The starting design is a 65-residue minibinder with three helices, modelled against phage P2 GpU from Gimesia.

Target sequence: MSAPIVHAGFQFPGIHQELIFGSPEANFQINEVFGLDGITLLDGGVGARQINVQMWLYDSYSTTGQLNTKLRAIKDHILNKGDLIDSQGTFFDDVVFLNFDHIQGPLYDSDIGWWKRIRLNFLELTP

Starting design: SNPDDAGIPEETIFVIFAAGINLTNGDISKISKIMRIVKKIIKKYGNFSEDEIVILAEKAYKKIQ

Predicted structure:
Amino acid sequence: MSAPIVHAGFQFPGIHQELIFGSPEANFQINEVFGLDGITLLDGGVGARQINVQMWLYDSYSTTGQLNTKLRAIKDHILNKGDLIDSQGTFFDDVVFLNFDHIQGPLYDSDIGWWKRIRLNFLELTP
Amino acid sequence: SNPDDAGIPEETIFVIFAAGINLTNGDISKISKIMRIVKKIIKKYGNFSEDEIVILAEKAYKKIQ
């Protein structure tokens, strides 16, 4: 069984599929200037890159209690920044967990149990 | 209706599900069939290692193709 995805010290509580990377040029063209001190550089070389991954959350019992707890933990992690480590041990630094999308579920199958599919959306600030 | 999974640890169910996702690339209908087959084998014969469960899932996948 593959190792879990870890980001900023948070171990994601699901079964993930392969990471999908955005084009460096597509991420490079996000040119919004925001600065608390009034100066922000957006074009310091290669732009930010999106990293997306589908994740399956599972609860084997007749309730959705573990699913809801897992979703709450993921929601509480939104906008944290840190290192992303994938199941292969590949290290990506300076990554923000932007949000996640609900893809499917929660659904019940008599042979699987309760399950839900989500998509995690990360932004690697210095790819 | 819903046969209880009380004789199968949650960890084991998780391993079957993960194997099914990997084998079928997330095809929920095929995952459901794999899980049904593998759970029946575990309930009948008991005690399989994680590696053995993955092999059972692979065989179930070939059977349903």

The binder's first helix lays I13, F14, F17 and I21 across a hydrophobic patch formed by the target's I15, W56 and Y58. Its second helix covers target I112 and W115 and brings R36 and K39 up to target D111. All the structures and binding outcomes here come from computer prediction, and none has been measured. Each candidate is compared with the reference, the best design up to that point.

How should I13->L rank against the reference? Binder I13, in the first helix, rests against target Y58. The prediction puts the candidate far above, and it becomes the reference. Leucine keeps the Y58 contact, while binder I21 and N25 lose their contacts with target Q17. The contacts don't explain the gain, though leucine's greater comfort in a helix may contribute.

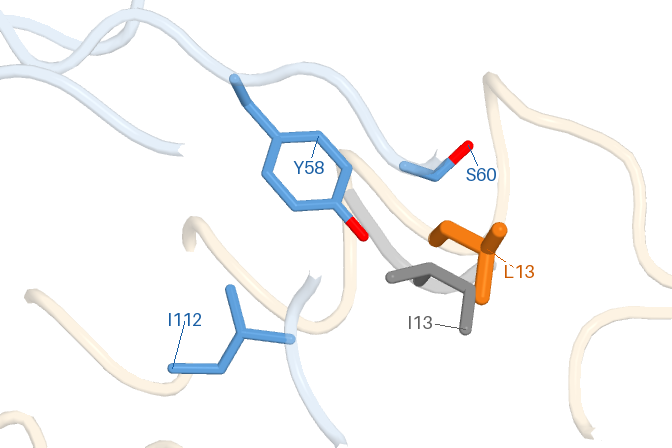
I13->L beside target Y58, S60 and I112, with the old side chain gray, the new one orange and target residues blue. Throughout, dashed lines are the polar contacts of just the one model drawn; the text goes by what most predictions agree on, which may be fewer bonds.

Would I21->Y make the binder hold on any differently? I21, further along that helix, sits against target I15 and W56. Yes, predicted binding is much weaker, and no reliable bound arrangement emerges. A tyrosine ring is probably too bulky for this spot.

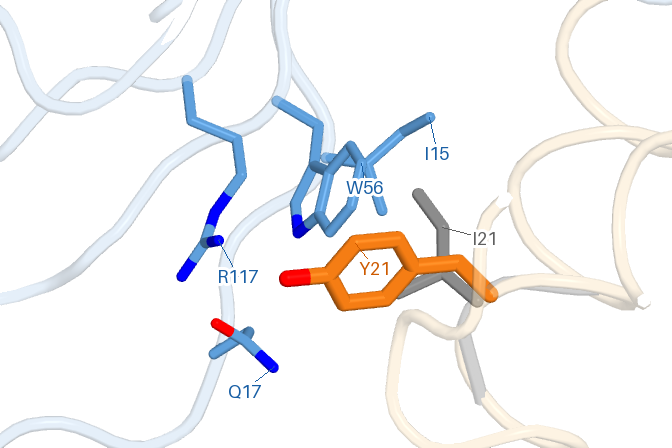
I21->Y laid onto the earlier design's pose, with target I15, Q17, W56 and R117.

Is there any binding penalty from I28->L? I28, in the second helix, nestles among target W56, I112 and W115. Yes, a large predicted one, with no convincing placement of the binder. Leucine is the same size as isoleucine but branches further from the backbone, so shape seems to matter here.

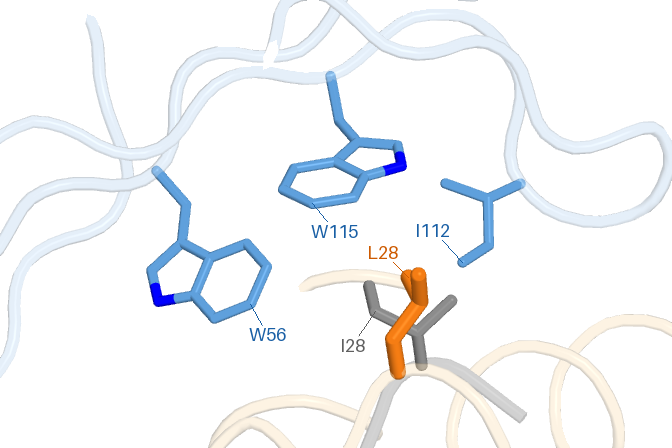
I28->L with target W56, I112 and W115.

Does I28->Y make a better or a worse binder? It puts an aromatic ring where isoleucine meets those same two target tryptophans and I112. A much worse one is predicted, and the complex is left uncertain. Rings can stack against tryptophan, but there may be no room for one here.

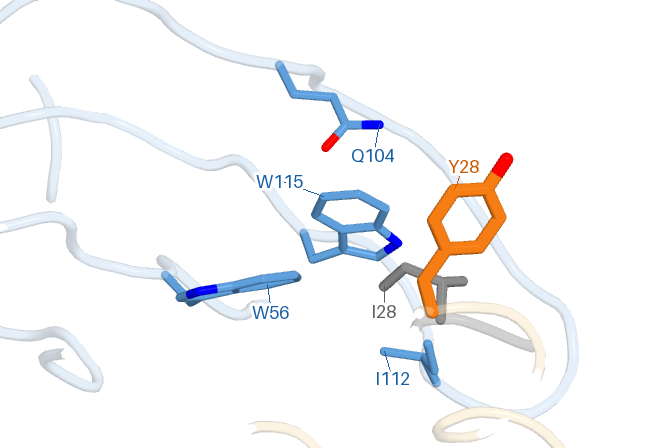
I28->Y with target W56, Q104, I112 and W115.

How does N25->L alter recognition of the target? N25 lies in the loop between the first two helices and now only grazes target Q17. Predicted recognition worsens sharply, with no dependable docking. So slight a contact can't explain that. Asparagine adopts backbone angles that leucine disfavors, so the binder's own turn may suffer.

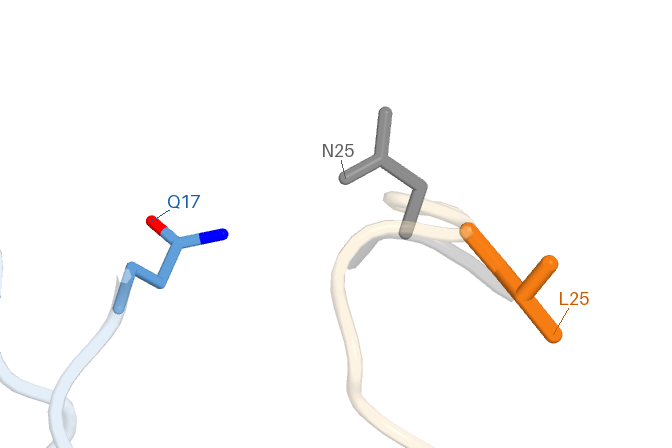
N25->L laid onto the earlier design's pose, with target Q17.

What does K39->Y do to the bound state? K39, in the second helix, hydrogen-bonds to the backbone of target D111. The modelled bound state is greatly destabilised, and its geometry can't be trusted. Tyrosine lacks lysine's flexible reach and positive charge, both of which probably suit this acidic target loop.

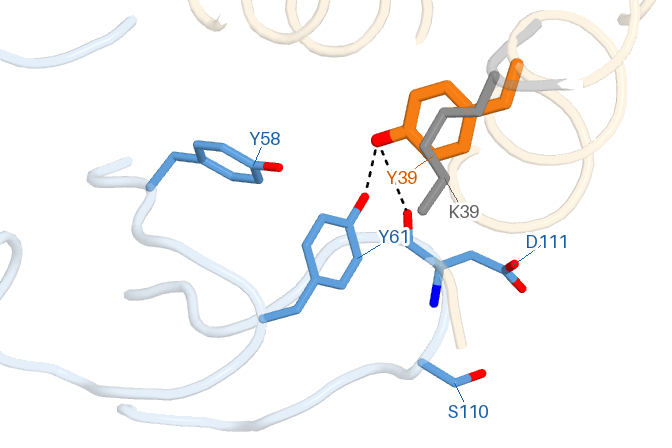
K39->Y with target Y58, Y61, S110 and D111.

Where does D5->Q rank against the reference? D5, in the binder's opening loop, just brushes target S60. It is predicted to rank above, and joins L13 in the reference. Glutamine lies against S60 and hydrogen-bonds to the backbone of target S110 and I112. Binder N2 trades its bond to S110 for contact with target Y61, and binder S32 loses a bond to target D111. A longer, neutral side chain plausibly fits better near the target's acidic residues.

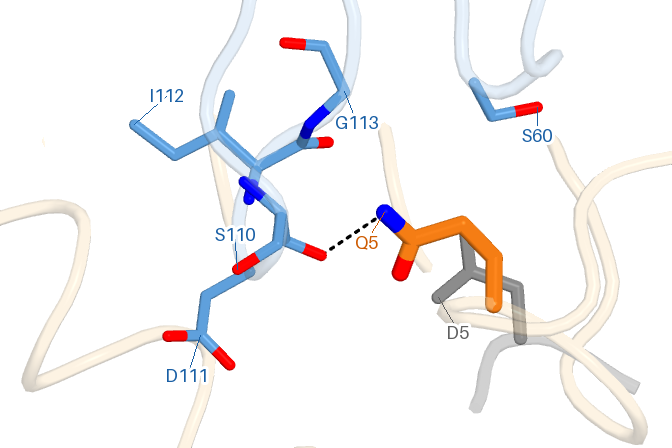
D5->Q with target S60, S110, D111, I112 and G113.

Would R36->H change how tightly the binder holds? R36, in the second helix, leans on target D111 and forms a salt bridge with it. Yes, binding is predicted to weaken. Histidine still touches D111 and hydrogen-bonds to it, but the salt bridge is gone. A shorter, mostly uncharged side chain appears to be a poorer partner for this aspartate.

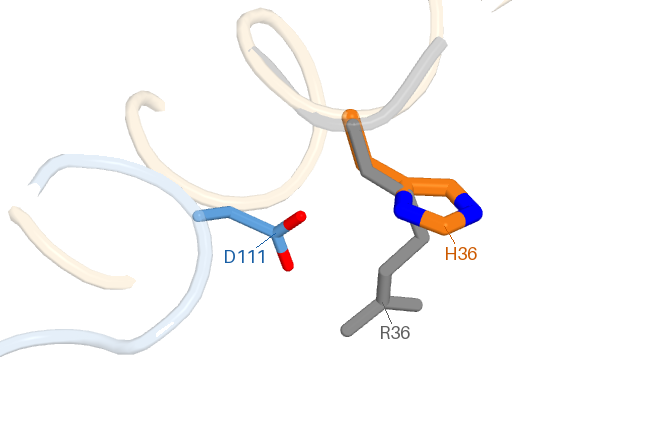
R36->H with target D111.

Does K39->Y carry a penalty now that Q5 is in place? In this reference, K39 lies against target D111 and makes a salt bridge as well as its backbone hydrogen bond. Yes, the predicted penalty is again large, and the binder finds no credible position. Tyrosine cannot supply that charge pairing, which may be part of the cost.

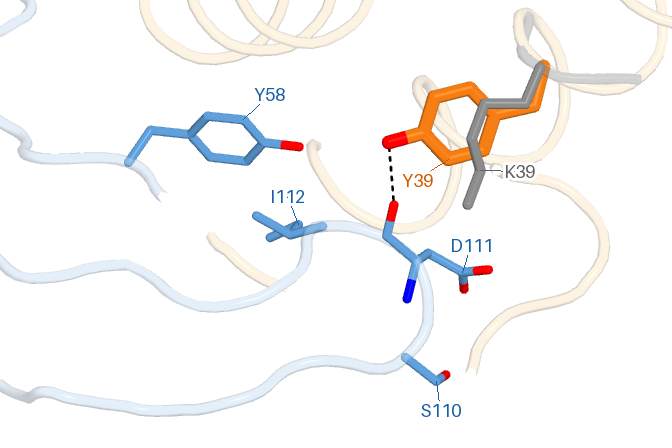
K39->Y with target Y58, S110, D111 and I112.

Is the binder better or worse with L13->F? L13 is the first-helix leucine resting on target Y58. Worse, by the prediction. Phenylalanine keeps Y58 and reaches target I112, and binder I21 regains target Q17. However, binder Q5, F17 and S32 lose their packing against target S60, W115 and I112, respectively. The larger ring seems to gain its contact by nudging other residues out of place.

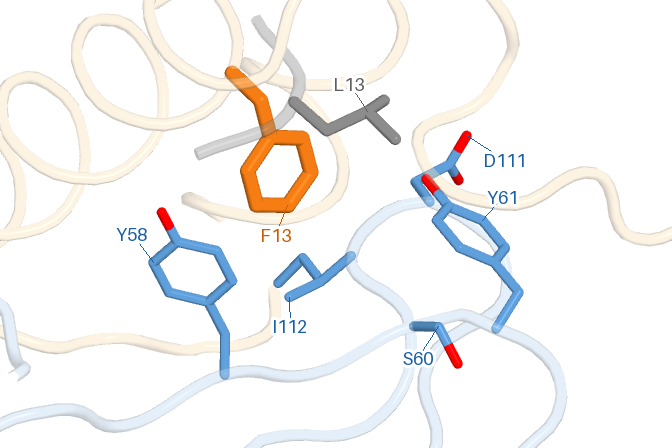
L13->F with target Y58, S60, Y61, D111 and I112.

What happens to recognition with F17->W? F17 sits at the centre of the interface, touching target I15, W56, Y58, I112 and W115. Computed recognition deteriorates badly, and no bound arrangement is convincing. Phenylalanine probably fills this hollow already, leaving no space for tryptophan's second ring.

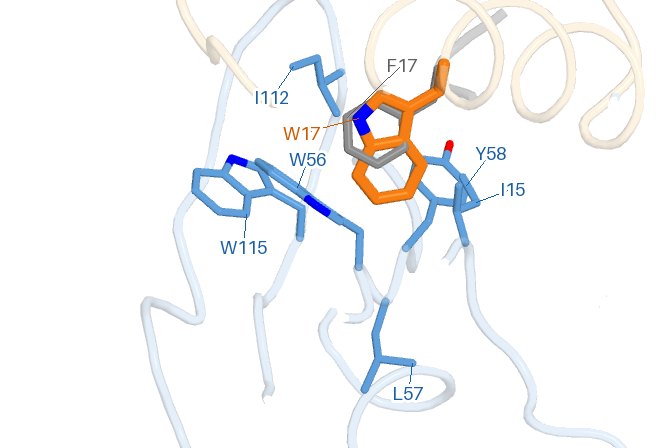
F17->W with target I15, W56, L57, Y58, I112 and W115.

How does I28->M affect the bound state? The binder's isoleucine still bridges target W56, I112 and W115. The bound state is predicted to be much less stable. Methionine keeps both tryptophans but misses I112, while binder N25 regains a hydrogen bond to target Q17. Together with leucine and tyrosine, this suggests that the site wants isoleucine's compact shape, branched close to the backbone.

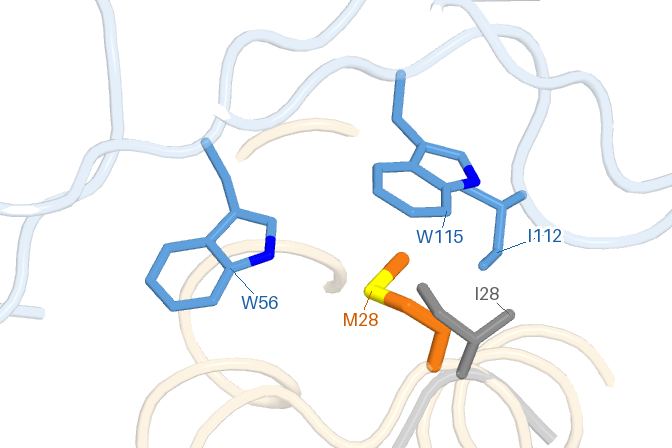
I28->M with target W56, I112 and W115.

How should I21->L rank against the reference? I21 supplies the first helix's contact with target I15 and W56 near the loop. The prediction places it below. Leucine keeps both partners and binder S32 gains a hydrogen bond to target D111, but binder F17 slips off target W115. Moving the branch point may disturb the central packing.

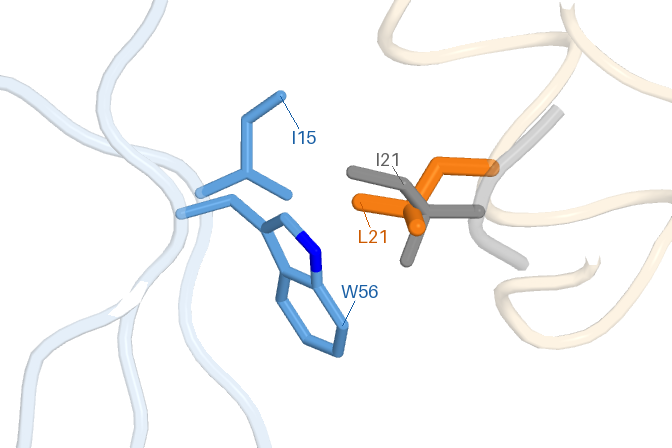
I21->L with target I15 and W56.

Would I21->M bind any differently? Here an unbranched chain replaces the isoleucine against target I15 and W56. Yes, far more weakly in the prediction. Methionine touches the same residues, and binder Q5 loses its packing against target S60, which hardly explains so large a drop. Since tyrosine and leucine also fall short, isoleucine's compact, rigid shape is probably what counts.

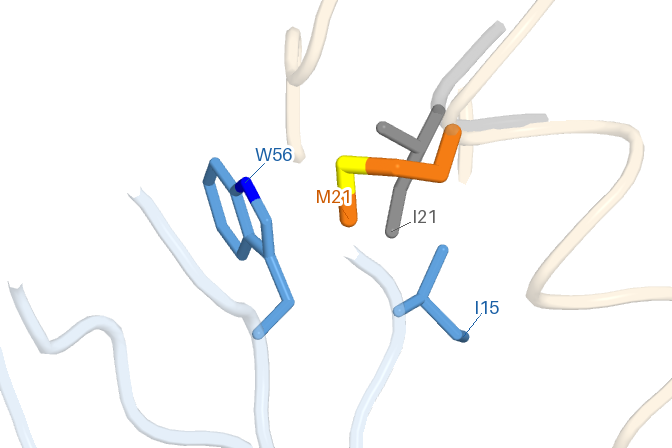
I21->M with target I15 and W56.

Any penalty from I31->V? I31, in the second helix, touches target I112. None is predicted, and no bonus either, so the reference keeps isoleucine. Valine still reaches I112, while binder L13 picks up target S60 and binder N25 bonds to target Q17. Valine branches like isoleucine, and the missing carbon appears dispensable.

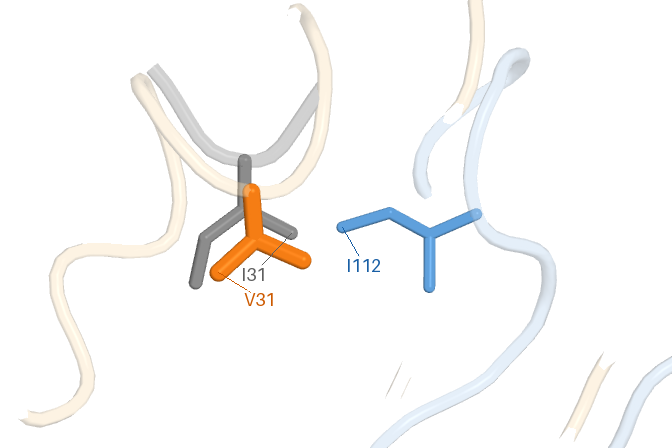
I31->V with target I112.

Does F14->E give a better or a worse binder? F14, in the first helix, lies against target M1, I15 and Y58. A better one is predicted, and E14 enters the reference. Glutamate gives up M1 but keeps I15 and Y58, presumably through the carbon part of its side chain. In the opening loop, binder N2 now touches and hydrogen-bonds to target S60, and binder D4 bonds to target S62. Removing the ring may let that loop settle, so the benefit could be indirect.

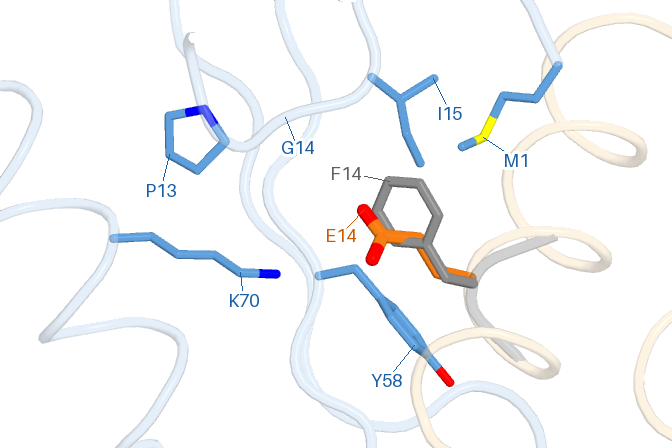
F14->E with target M1, P13, G14, I15, Y58 and K70.

How does K39->L alter recognition? K39 currently rests on target D111 and hydrogen-bonds to its backbone. Predicted recognition is far poorer. Leucine scarcely reaches D111. Binder N2, Q5 and S32 gain hydrogen bonds to that residue, but N2 loses its hold on target S60. As with tyrosine, the likely problem is the loss of lysine's long, charged hydrogen-bond donor.

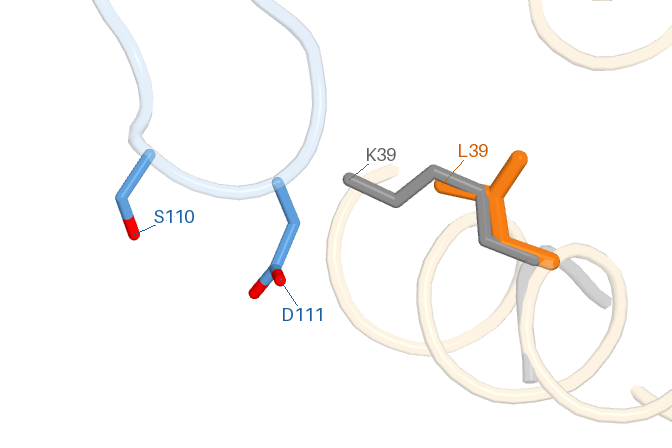
K39->L with target S110 and D111.

What is the impact of E50->M on the bound state? E50, in the third helix, makes only glancing contact with target M1. The modelled bound state is essentially unaltered, and the reference keeps glutamate. Methionine finds no lasting partner on the target, and binder M35 loses contact with target D111. Position 50 seems too peripheral to matter much.

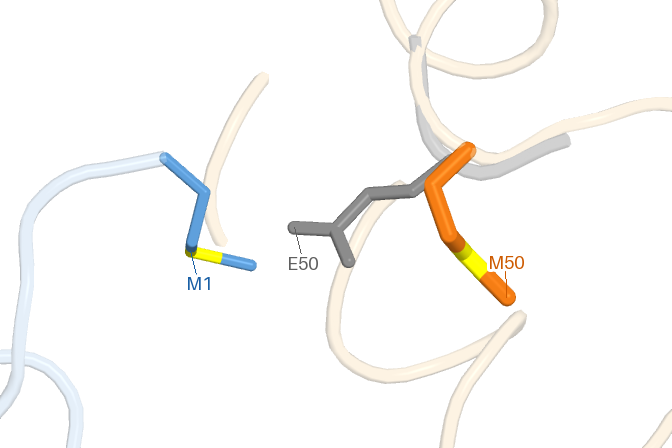
E50->M with target M1.

The best design overall carries D5->Q/I13->L/F14->E. It is predicted to bind far better than the starting design, with a confidently modelled interface.

Final design: SNPDQAGIPEETLEVIFAAGINLTNGDISKISKIMRIVKKIIKKYGNFSEDEIVILAEKAYKKIQ

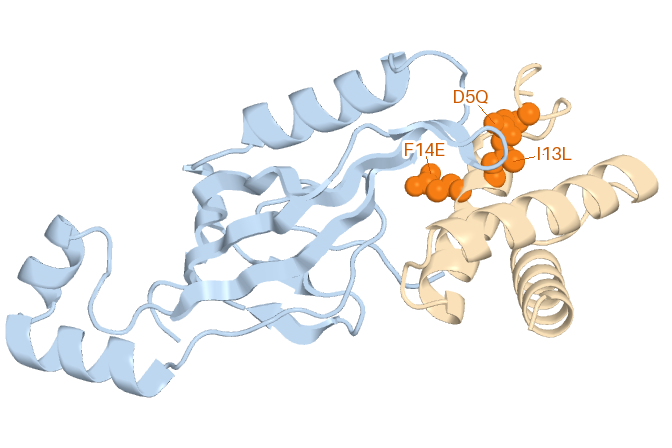
The final complex, with the target pale blue, the binder pale orange and the side chains that differ from the start shown as orange spheres.

For this target, the predictions favor a closely fitted hydrophobic core on the patch made by its I15, W56, Y58, I112 and W115. In the binder, that means phenylalanine at 17, isoleucine at 21 and 28, and leucine at 13. Larger rings are best avoided at all four, and even leucine or methionine is a poor substitute at 21 and 28. Position 31 accepts isoleucine or valine.

Around that core, the predictions favor polar side chains. Binder R36 and K39 should stay long and positively charged to meet target D111, and N25 is worth keeping in the turn. Glutamate is preferred to phenylalanine at 14, and glutamine to aspartate at 5. In the final model, binder Q5 bonds to the backbone of target S60 and, with N2, D4 and E10, holds the target's S60 to S62 loop. Hydrophobic replacements at 25 and 39 are predicted to cost a great deal, and methionine at 50 brings no expected gain.